# Side-chain chemistry at an antibody interface with FadM

An antibody approaching this site on FadM, a long-chain acyl-CoA thioesterase from Pseudomonadota, must cover nonpolar helical surface while accommodating the polar side chains and backbone around it, including both ends of the target chain.

Target sequence: MSSPLSQLDIDVRWRDLDANHHVNNAMYLSYLEEARVVWLNQIISDWKVTGGVPVLAAVQLNFRRPIGYPARVRARQFVRRLGRSSLTLGSTLSDANDESCVFADGEVVLVWADPIAGTSMPLPEALRKICEHAAD

Starting antibody Fv: VH: QVQLKQSDAELVKPGASVKISCKASGYTVTGKRMHWVKQKPEQGLDWIGYIRLDSGSTKYNEKFKDKVTLTADKSSSTASMHLNSLTSEDSAVYFCKRNRGGEYYWGQGTTLTVSS VL: DILMTQSHKFMSTSVGDRVSITCKASQDVVIGVAWYQQKPGRSPKVLIYSSSIRATGVPDRFTGSGSGTDFTLTISNVQSEDLTDYFCQQEFDLPLTFGVGTKLELK

The two are predicted to dock like this:
């Protein structure tokens, strides 16, 4: 198991719940997205200069356990594959107070793209360097 | 449960060569690099280099490339560091460590003493 | 080579206090920094990696922060067992480099 590249603890809000008093499954993806965005912003401080944007190309997620309220969720991400223009991140959501309690696991695929041309482009160099350490 | 077990302390004469080993056990493989670090008393830590246990490929700190040769035996999960032409400047504690293979693990250290 | 500077070789504190140990990189290392604790005669133990991620089994009184060139290890509610040596390390570029360490001692 790789050491995570990204870890963010998120407090579940009452409004995240569905009619069954559990966190709505769509919110699992929102928690993972928040963790991903926070992490990328730590790496890429000059988004305007890079000229590219990450595009979410694929998501696969296994829902293991419902998330109740109140709860503190720990979102973690790991490098699974590092390509020229793509990054595959393994993802987990667990209880921040009990890491053996896994709510969800899966992976996402990000592709760097030129927003004007609509074509793929290389990963930012700083991101590649950070990920090359974690890909071991 | 992951352990890195290093070979015993060595006392050697100047000009000799020595091999320090590091065996990994107790294991789920993530991160395939075995790093080596030198620590002299009252001084900082110097990164020596790494070897990939799966392929045997190496990277060396330029400071050590003529002093050190790293090898690996994949079947026994053992990495070894060979130091040549020893001088008193090579007296130190040498650590192996795994980077990102399920956390950071350090061997117990191997003390090398080079004295005439 | 990227120089990692810990500006204080020694820092004095009391049990129960909050202390912050700093580390400055000579070049942008983004978040590629780890913090280690080392007790006398023992091997280093990682506390924090990727600037802010606590390693498994490390008490939550240890927190890491920073990106770019300025990094901080904060110990809240210092315990007697925390009175030892702390090193930062950049893992962003080769050769990997370490700070010279900060010894935390009783005031």
């Amino acid at each position: 198991m790789s050491s995570p590249l990204s870890q963010l603890d998120i407090d579940v809000r009452w409004r995240d719940l569905d009619a069954n008093h559990h966190v709505n499954n769509a919110m699992y993806l929102s928690y993972l997205e928040e963790a991903r965005v926070v992490w990328l912003n730590q790496i890429i401080s000059d988004w305007k200069v890079t000229g590219g944007v990450p595009v979410l190309a694929a998501v696969q997620l296994n829902f293991r356990r419902p998330i109740g309220y109140p709860a503190r969720v720990r979102a973690r991400q790991f490098v699974r594959r590092l390509g020229r223009s793509s990054l595959t991140l393994g993802s987990t959501l667990s209880d921040a107070n009990d890491e053996s309690c896994v709510f969800a696991d899966g992976e996402v695929v990000l592709v760097w793209a030129d927003p004007i041309a609509g074509t793929s482009m290389p990963l930012p160099e700083a991101l590649r360097k950070i990920c090359e350490h974690a890909a071991d | 449960q992951v352990q890195l077990k290093q070979s015993d302390a060595e006392l050697v004469k100047p000009g000799a060569s020595v091999k320090i080993s590091c065996k990994a056990s107790g294991y789920t493989v993530t991160g395939k690099r075995m790093h080596w670090v030198k620590q002299k008393p009252e001084q900082g830590l110097d990164w020596i280099g790494y070897i990939r246990l799966d392929s045997g490929s190496t990277k060396y700190n330029e400071k050590f490339k003529d002093k050190v040769t790293l090898t690996a035996d994949k079947s026994s999960s053992t990495a070894s560091m060979h130091l040549n032409s020893l001088t008193s400047e090579d007296s130190a504690v040498y650590f192996c460590k795994r980077n990102r293979g399920g956390e950071y693990y350090w061997g117990q250290g191997t003390t090398l003493t080079v004295s005439s | 080579d990227i120089l990692m500077t810990q500006s204080h070789k020694f820092m004095s504190t009391s049990v129960g206090d909050r202390v912050s140990i700093t580390c400055k990189a000579s070049q942008d290392v983004v978040i590629g920094v780890a913090w280690y604790q080392q007790k006398p005669g023992r091997s280093p133990k990682v506390l924090i990696y990727s600037s802010s991620i606590r390693a498994t089994g490390v008490p939550d009184r240890f927190t890491g922060s920073g990106s770019g060139t300025d990094f901080t290890l904060t110990i809240s509610n210092v315990q007697s067992e925390d009175l030892t040596d702390y090193f930062c390390q950049q893992e962003f570029d080769l050769p990997l480099t370490f700070g010279v360490g900060t010894k935390l001692e009783l005031k």

Binder residues carry the prefix H: (heavy) or L: (light) and are numbered sequentially along each chain; unprefixed residues belong to the target. All structures and outcomes are computed, and none has been confirmed by experiment.

Initially, L:Y49 and L:I53 cover the target's N-terminal segment, L:V30 rests on I43 and I130, and CDR-L3 and CDR-H3 meet the C-terminal helix. Each design is compared with the parent sequence, the best found up to that point.

## H:T28->F/L:V29->T

The predicted annotation for H:T28->F/L:V29->T is strongly affinity-reducing. In the parent, H:T28 in CDR-H1 has no consistent target contact and L:V29 in CDR-L1 only grazes I130. The variant has no reliable pose, and such marginal contacts do not explain why.

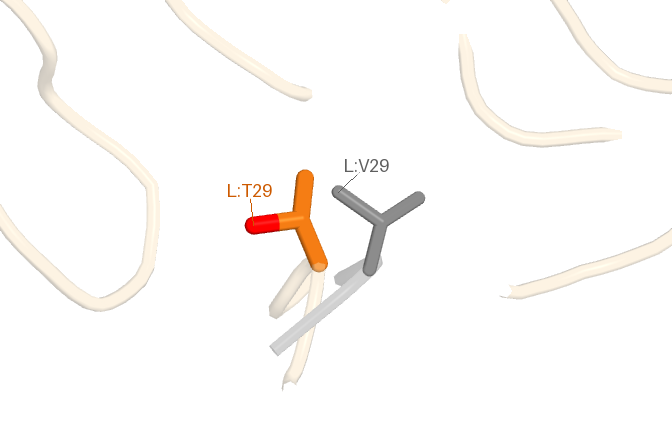
L:V29->T has no target residue near enough to draw; close-ups show old side chains in gray, new ones in orange and target residues in blue. Dashes in these pictures mark polar contacts in a single prediction; a bond that most other predictions lack is treated as absent in the text.

## H:G31->Y/L:D93->W

For the H:G31->Y/L:D93->W variant, predicted affinity falls sharply. H:G31 in CDR-H1 lies at the edge of D136, while L:D93 in CDR-L3 forms a salt bridge with K129. No dependable pose emerges. Either bulky ring may fit poorly beside these charged residues.

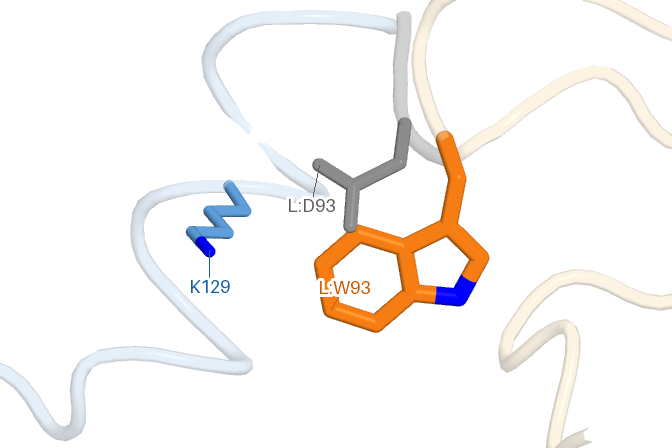
L:D93->W is shown with K129.

## H:G102->F/L:V30->T

The binder with H:G102->F/L:V30->T is a stronger predicted hit and becomes the parent sequence. In CDR-H3, a glycine that merely brushed S3 gives way to a ring lying against L5, H133 and A134, plausibly bridging the target's two ends. L:T30 keeps valine's contact with I43 but loses I130. Elsewhere, L:I31 meets I43, and L:Y49 and L:S67 hydrogen-bond to the backbones of P4 and Q42, respectively. The edits' separate contributions are unknown.

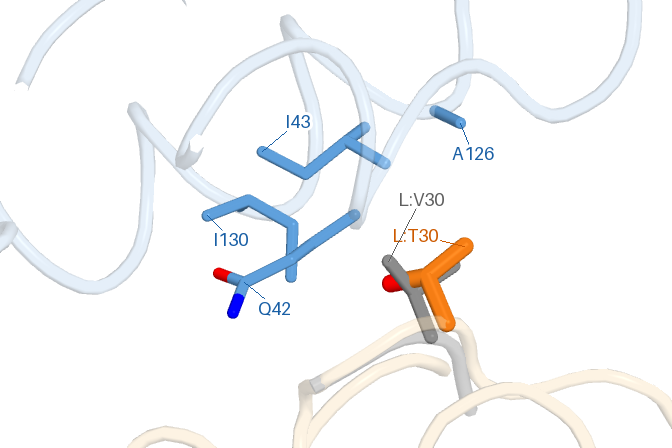
L:V30->T is shown with Q42, I43, A126 and I130.

## H:E103->T/L:T30->Y

H:E103->T/L:T30->Y is annotated as affinity-reducing in the prediction. In CDR-H3, glutamate's hydrogen bond to the S3 backbone is replaced by one from threonine to S3. L:Y30 reaches A126 as well as I43, but the bond from L:S67 to Q42 disappears. The larger ring may nudge the light chain out of place, although the heavy-chain edit could also be responsible.

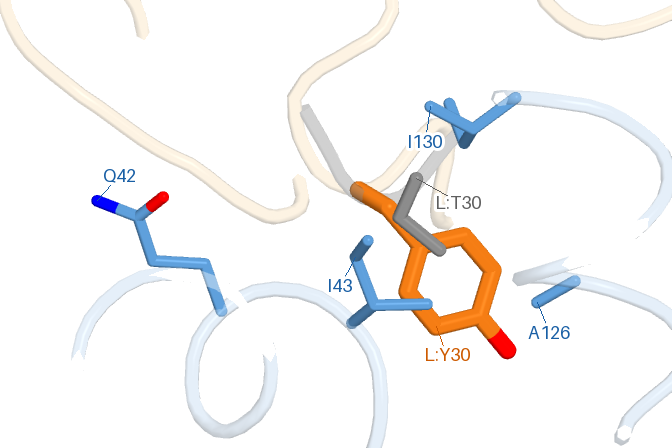
L:T30->Y is shown with Q42, I43, A126 and I130.

## L:D93->N

With L:D93->N, computed affinity rises, and the edit is carried forward. The salt bridge with K129 becomes a hydrogen bond. L:F92 moves from A126 and K129 to H133, L:I31 gains I130, and L:S67 loses its bond to Q42. A neutral amide may satisfy the lysine at a lower cost in desolvation than a carboxylate.

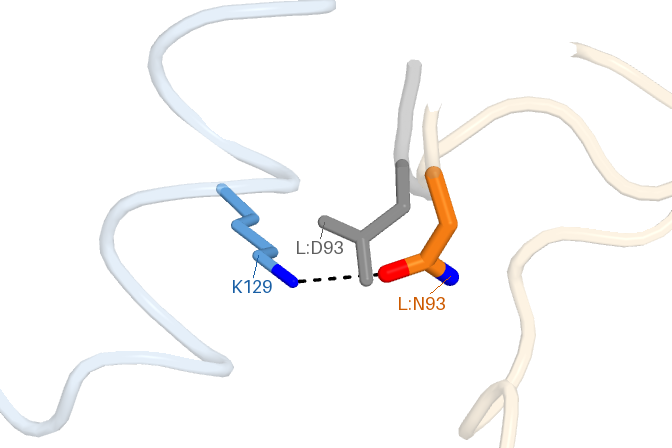
L:D93->N is shown with K129.

## L:Y49->W/L:S50->Y

The binder with L:Y49->W/L:S50->Y is a much weaker predicted hit. At framework position L:49, tryptophan covers S3 and P4 but loses tyrosine's hydrogen bond to the P4 backbone. In CDR-L2, L:Y50 presses on P4 and L5, where serine only skimmed I130. The pose shifts: H:F102 leaves H133 and A134, and H:G101 loses its backbone bond with D136. The added bulk probably displaces the heavy chain's contacts.

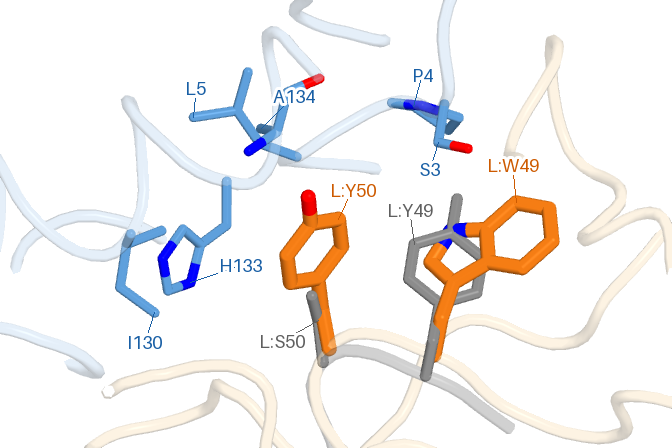
L:Y49->W/L:S50->Y is shown with S3, P4, L5, I130, H133 and A134.

## L:T30->I

The predicted annotation for L:T30->I is affinity-reducing. Threonine sits lightly against Q42, I43 and A126 in this parent, whereas isoleucine packs against I43, A126 and I130. The extra nonpolar contact does not explain the decline. Together with the tyrosine design, it suggests that this position suits a small side chain.

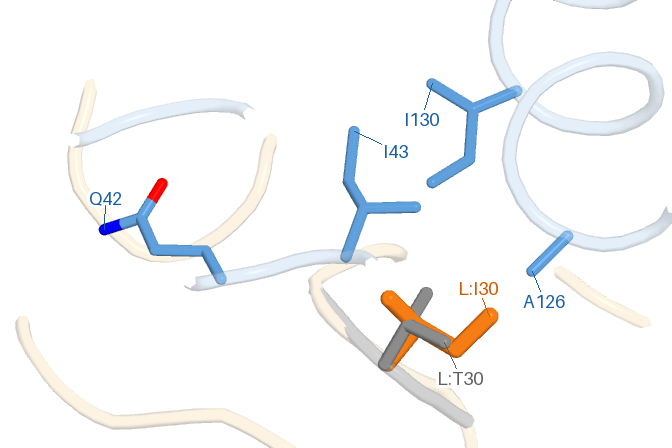
L:T30->I is shown with Q42, I43, A126 and I130.

## H:R33->N/L:D28->T

For the H:R33->N/L:D28->T variant, modelled affinity drops steeply, and no pose is trustworthy. H:R33 in CDR-H1 had formed a salt bridge with D136, while L:D28 in CDR-L1 only grazed S45. Losing the ion pair is the likelier cause, since asparagine lacks arginine's charge and reach, but neither edit is tested alone.

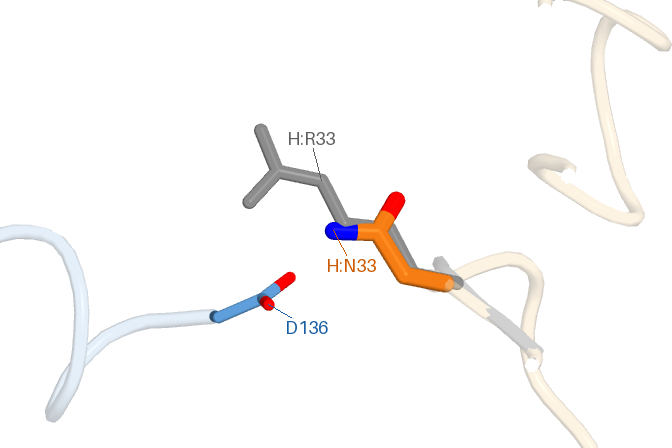
H:R33->N is shown with D136, the variant overlaid on the earlier pose.

## L:I31->N/L:G32->A

The binder with L:I31->N/L:G32->A is a stronger predicted hit and becomes the parent. In CDR-L1, L:I31 had lain against Q42, I43 and I130. Asparagine concentrates on Q42, packing against it and making two kinds of hydrogen bond, one of them backbone to backbone. L:A32 just reaches I130, where glycine had no consistent contact. L:I53 gains Q7 and L:S67 gains Q42, while L:F92 trades I130 and H133 for A126 and L:E91 leaves H133. Polar pairing at this helix end may fix the loop, and alanine may stiffen it.

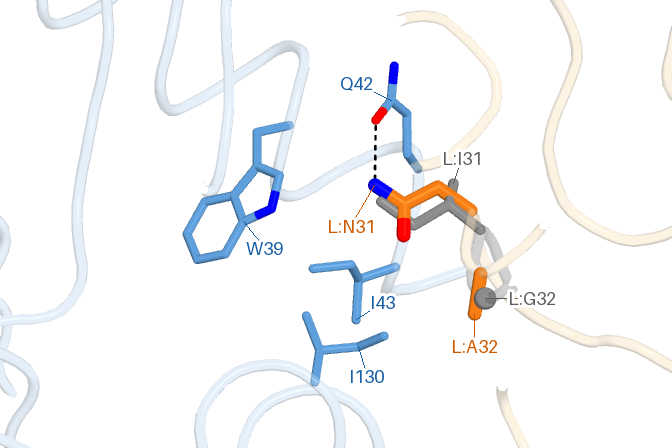
L:I31->N/L:G32->A is shown with W39, Q42, I43 and I130.

## L:Y49->F/L:N93->D

L:Y49->F/L:N93->D is predicted to be strongly affinity-reducing. Without the hydroxyl, L:F49 still touches P4 but loses the backbone hydrogen bond and the S3 contact. L:D93 restores the salt bridge with K129 that fared worse than asparagine's hydrogen bond. H:R33 and H:G101 also lose their bonds to D136, and H:F102 slides from L5 to P4. Both edits may contribute.

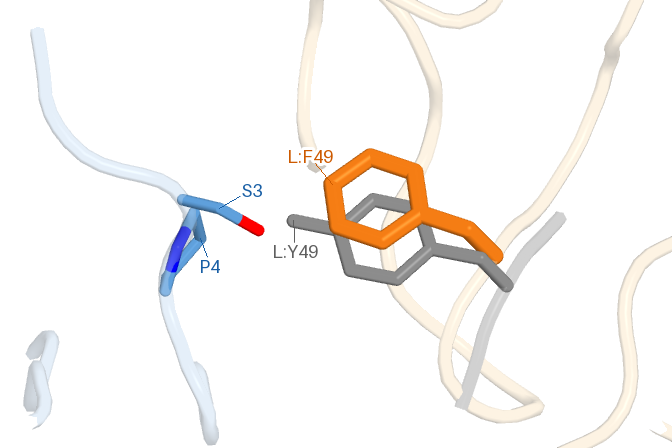
L:Y49->F is shown with S3 and P4.

## H:G31->S/L:D28->Y

For the H:G31->S/L:D28->Y variant, predicted affinity stays about level, and the parent is retained. H:S31 loses glycine's faint contact with D136. L:D28, which hydrogen-bonds to S45 in this parent, becomes a tyrosine that lies on I43 and S45 and bonds to the backbones of Q42, I43 and S45. The new contacts bring no evident net gain.

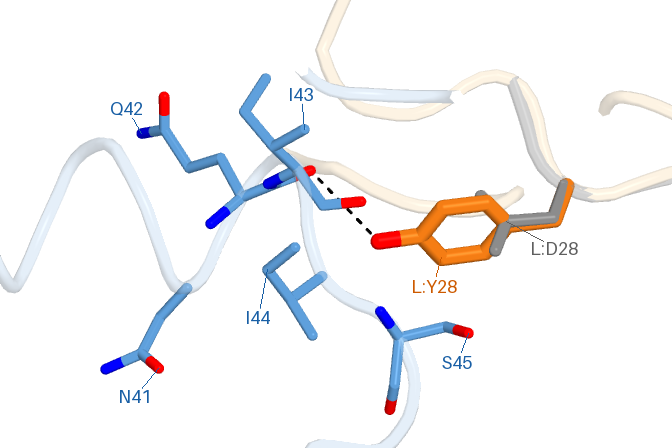
L:D28->Y is shown with N41, Q42, I43, I44 and S45.

## L:D28->Y

The binder with L:D28->Y alone is a comparable predicted hit, so the parent again stands. Tyrosine exchanges aspartate's bond to S45 for backbone bonds to Q42 and I43, with packing on I43 and S45. The two arrangements appear roughly equivalent, which implies that H:G31->S also had little effect.

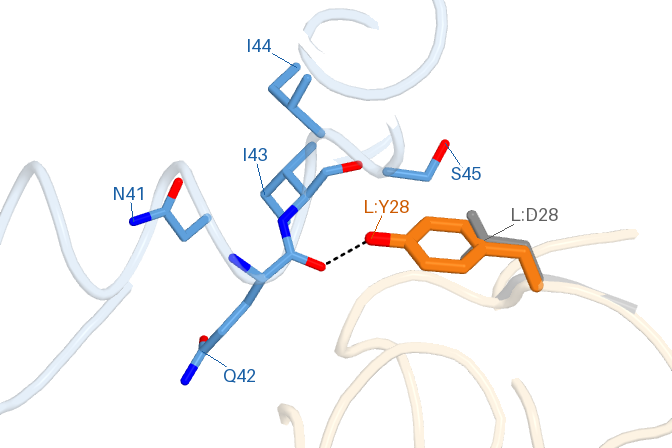
L:D28->Y is shown with N41, Q42, I43, I44 and S45.

## H:F102->K/L:D28->E

The predicted annotation for H:F102->K/L:D28->E is strongly affinity-reducing. Lysine abandons the ring's contacts with L5, H133 and A134 and lies near the like-charged R76. L:E28 only brushes S45, without aspartate's hydrogen bond. H:G101 loses its bond to D136, and L:Y49 releases S3 and P4. Putting a charge in place of the bridging ring is probably the larger disturbance.

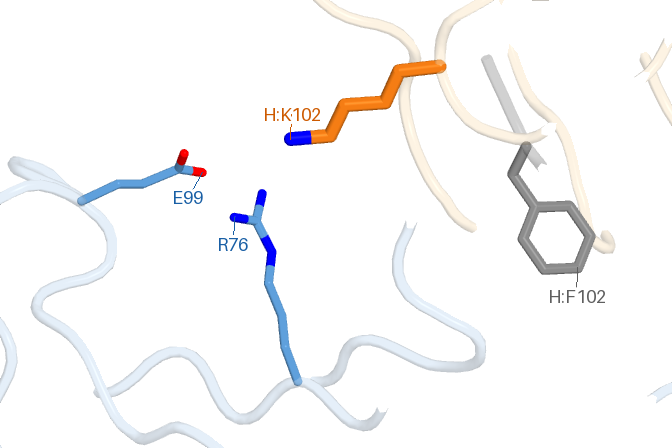
H:F102->K is shown with R76 and E99, the old binder overlaid on the new pose.

## L:S52->Y/L:I53->T

With L:S52->Y/L:I53->T, computed affinity falls sharply. In CDR-L2, L:Y52 packs against Q42, which serine hardly reached. L:T53 gives up isoleucine's packing on S6 and Q7 and only skims P4, L5 and S6. The smaller side chain may leave this strand poorly covered, or the tyrosine may crowd Q42.

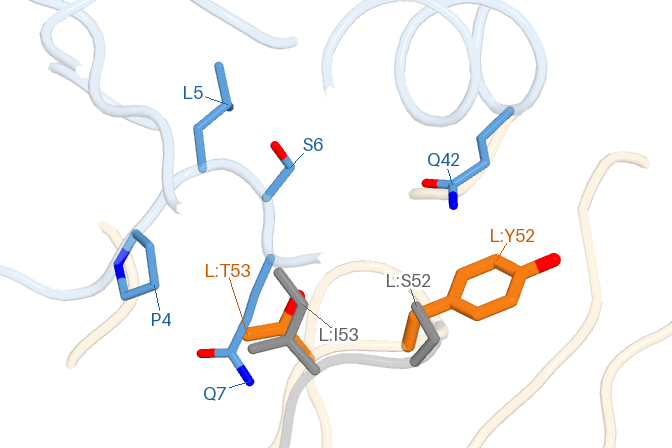
L:S52->Y/L:I53->T is shown with P4, L5, S6, Q7 and Q42.

## H:K32->R/H:G101->L

The binder with H:K32->R/H:G101->L is a much weaker predicted hit. In CDR-H1, arginine stays as marginal to D136 as lysine was. In CDR-H3, L­eucine at H:101 contacts S3 and A134 but forfeits glycine's backbone bond with D136, and H:F102 loses L5, H133 and A134. Glycine probably allows the loop shape that seats the neighbouring ring.

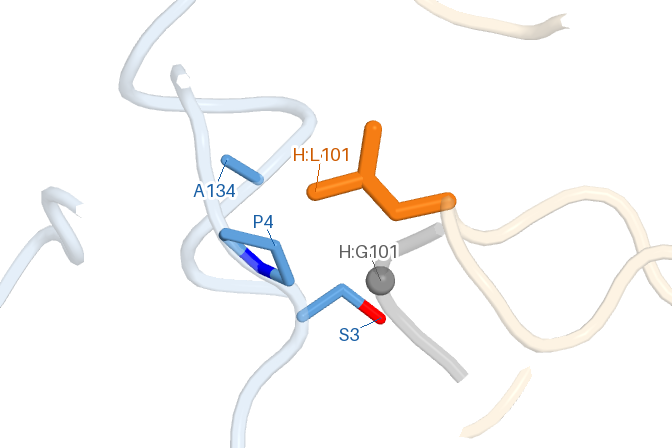
H:G101->L is shown with S3, P4 and A134, the old binder overlaid on the new pose.

## What the target asks of a binder

The best design overall carries H:G102->F/L:V30->T/L:I31->N/L:G32->A/L:D93->N. Its interface is modelled with confidence, and its predicted binding is far better than that of the starting Fv.

Final sequence: VH: QVQLKQSDAELVKPGASVKISCKASGYTVTGKRMHWVKQKPEQGLDWIGYIRLDSGSTKYNEKFKDKVTLTADKSSSTASMHLNSLTSEDSAVYFCKRNRGFEYYWGQGTTLTVSS VL: DILMTQSHKFMSTSVGDRVSITCKASQDVTNAVAWYQQKPGRSPKVLIYSSSIRATGVPDRFTGSGSGTDFTLTISNVQSEDLTDYFCQQEFNLPLTFGVGTKLELK

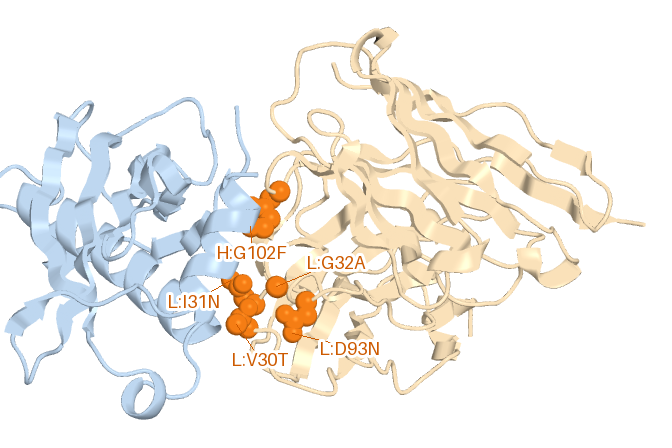
The final complex is shown with the target in pale blue, the binder in pale orange and side chains that differ from the start as orange spheres.

The predictions favor a binder that holds both ends of the target chain. An aromatic ring at H:102 spans L5, H133 and A134, while glycine at H:101 and arginine at H:33 secure D136. Tyrosine at L:49 bonds to the P4 backbone, and isoleucine at L:53 covers S6 and Q7. Along the helices, modest polar side chains are preferred: threonine at L:30 against I43, asparagine at L:31 against Q42 with alanine beside it, and asparagine at L:93 against K129. L:F92 supplies packing on A126 and K129, and L:28 accepts aspartate or tyrosine.

The predictions disfavor larger side chains at L:30 and aspartate at L:93. On the less certain evidence of paired edits, they also argue against positive charge at H:102, bulk at H:101 or in CDR-L2, and losing the H:R33 charge or the L:Y49 hydroxyl. At this site, added contact is a poor guide on its own, especially when it costs an existing backbone hydrogen bond.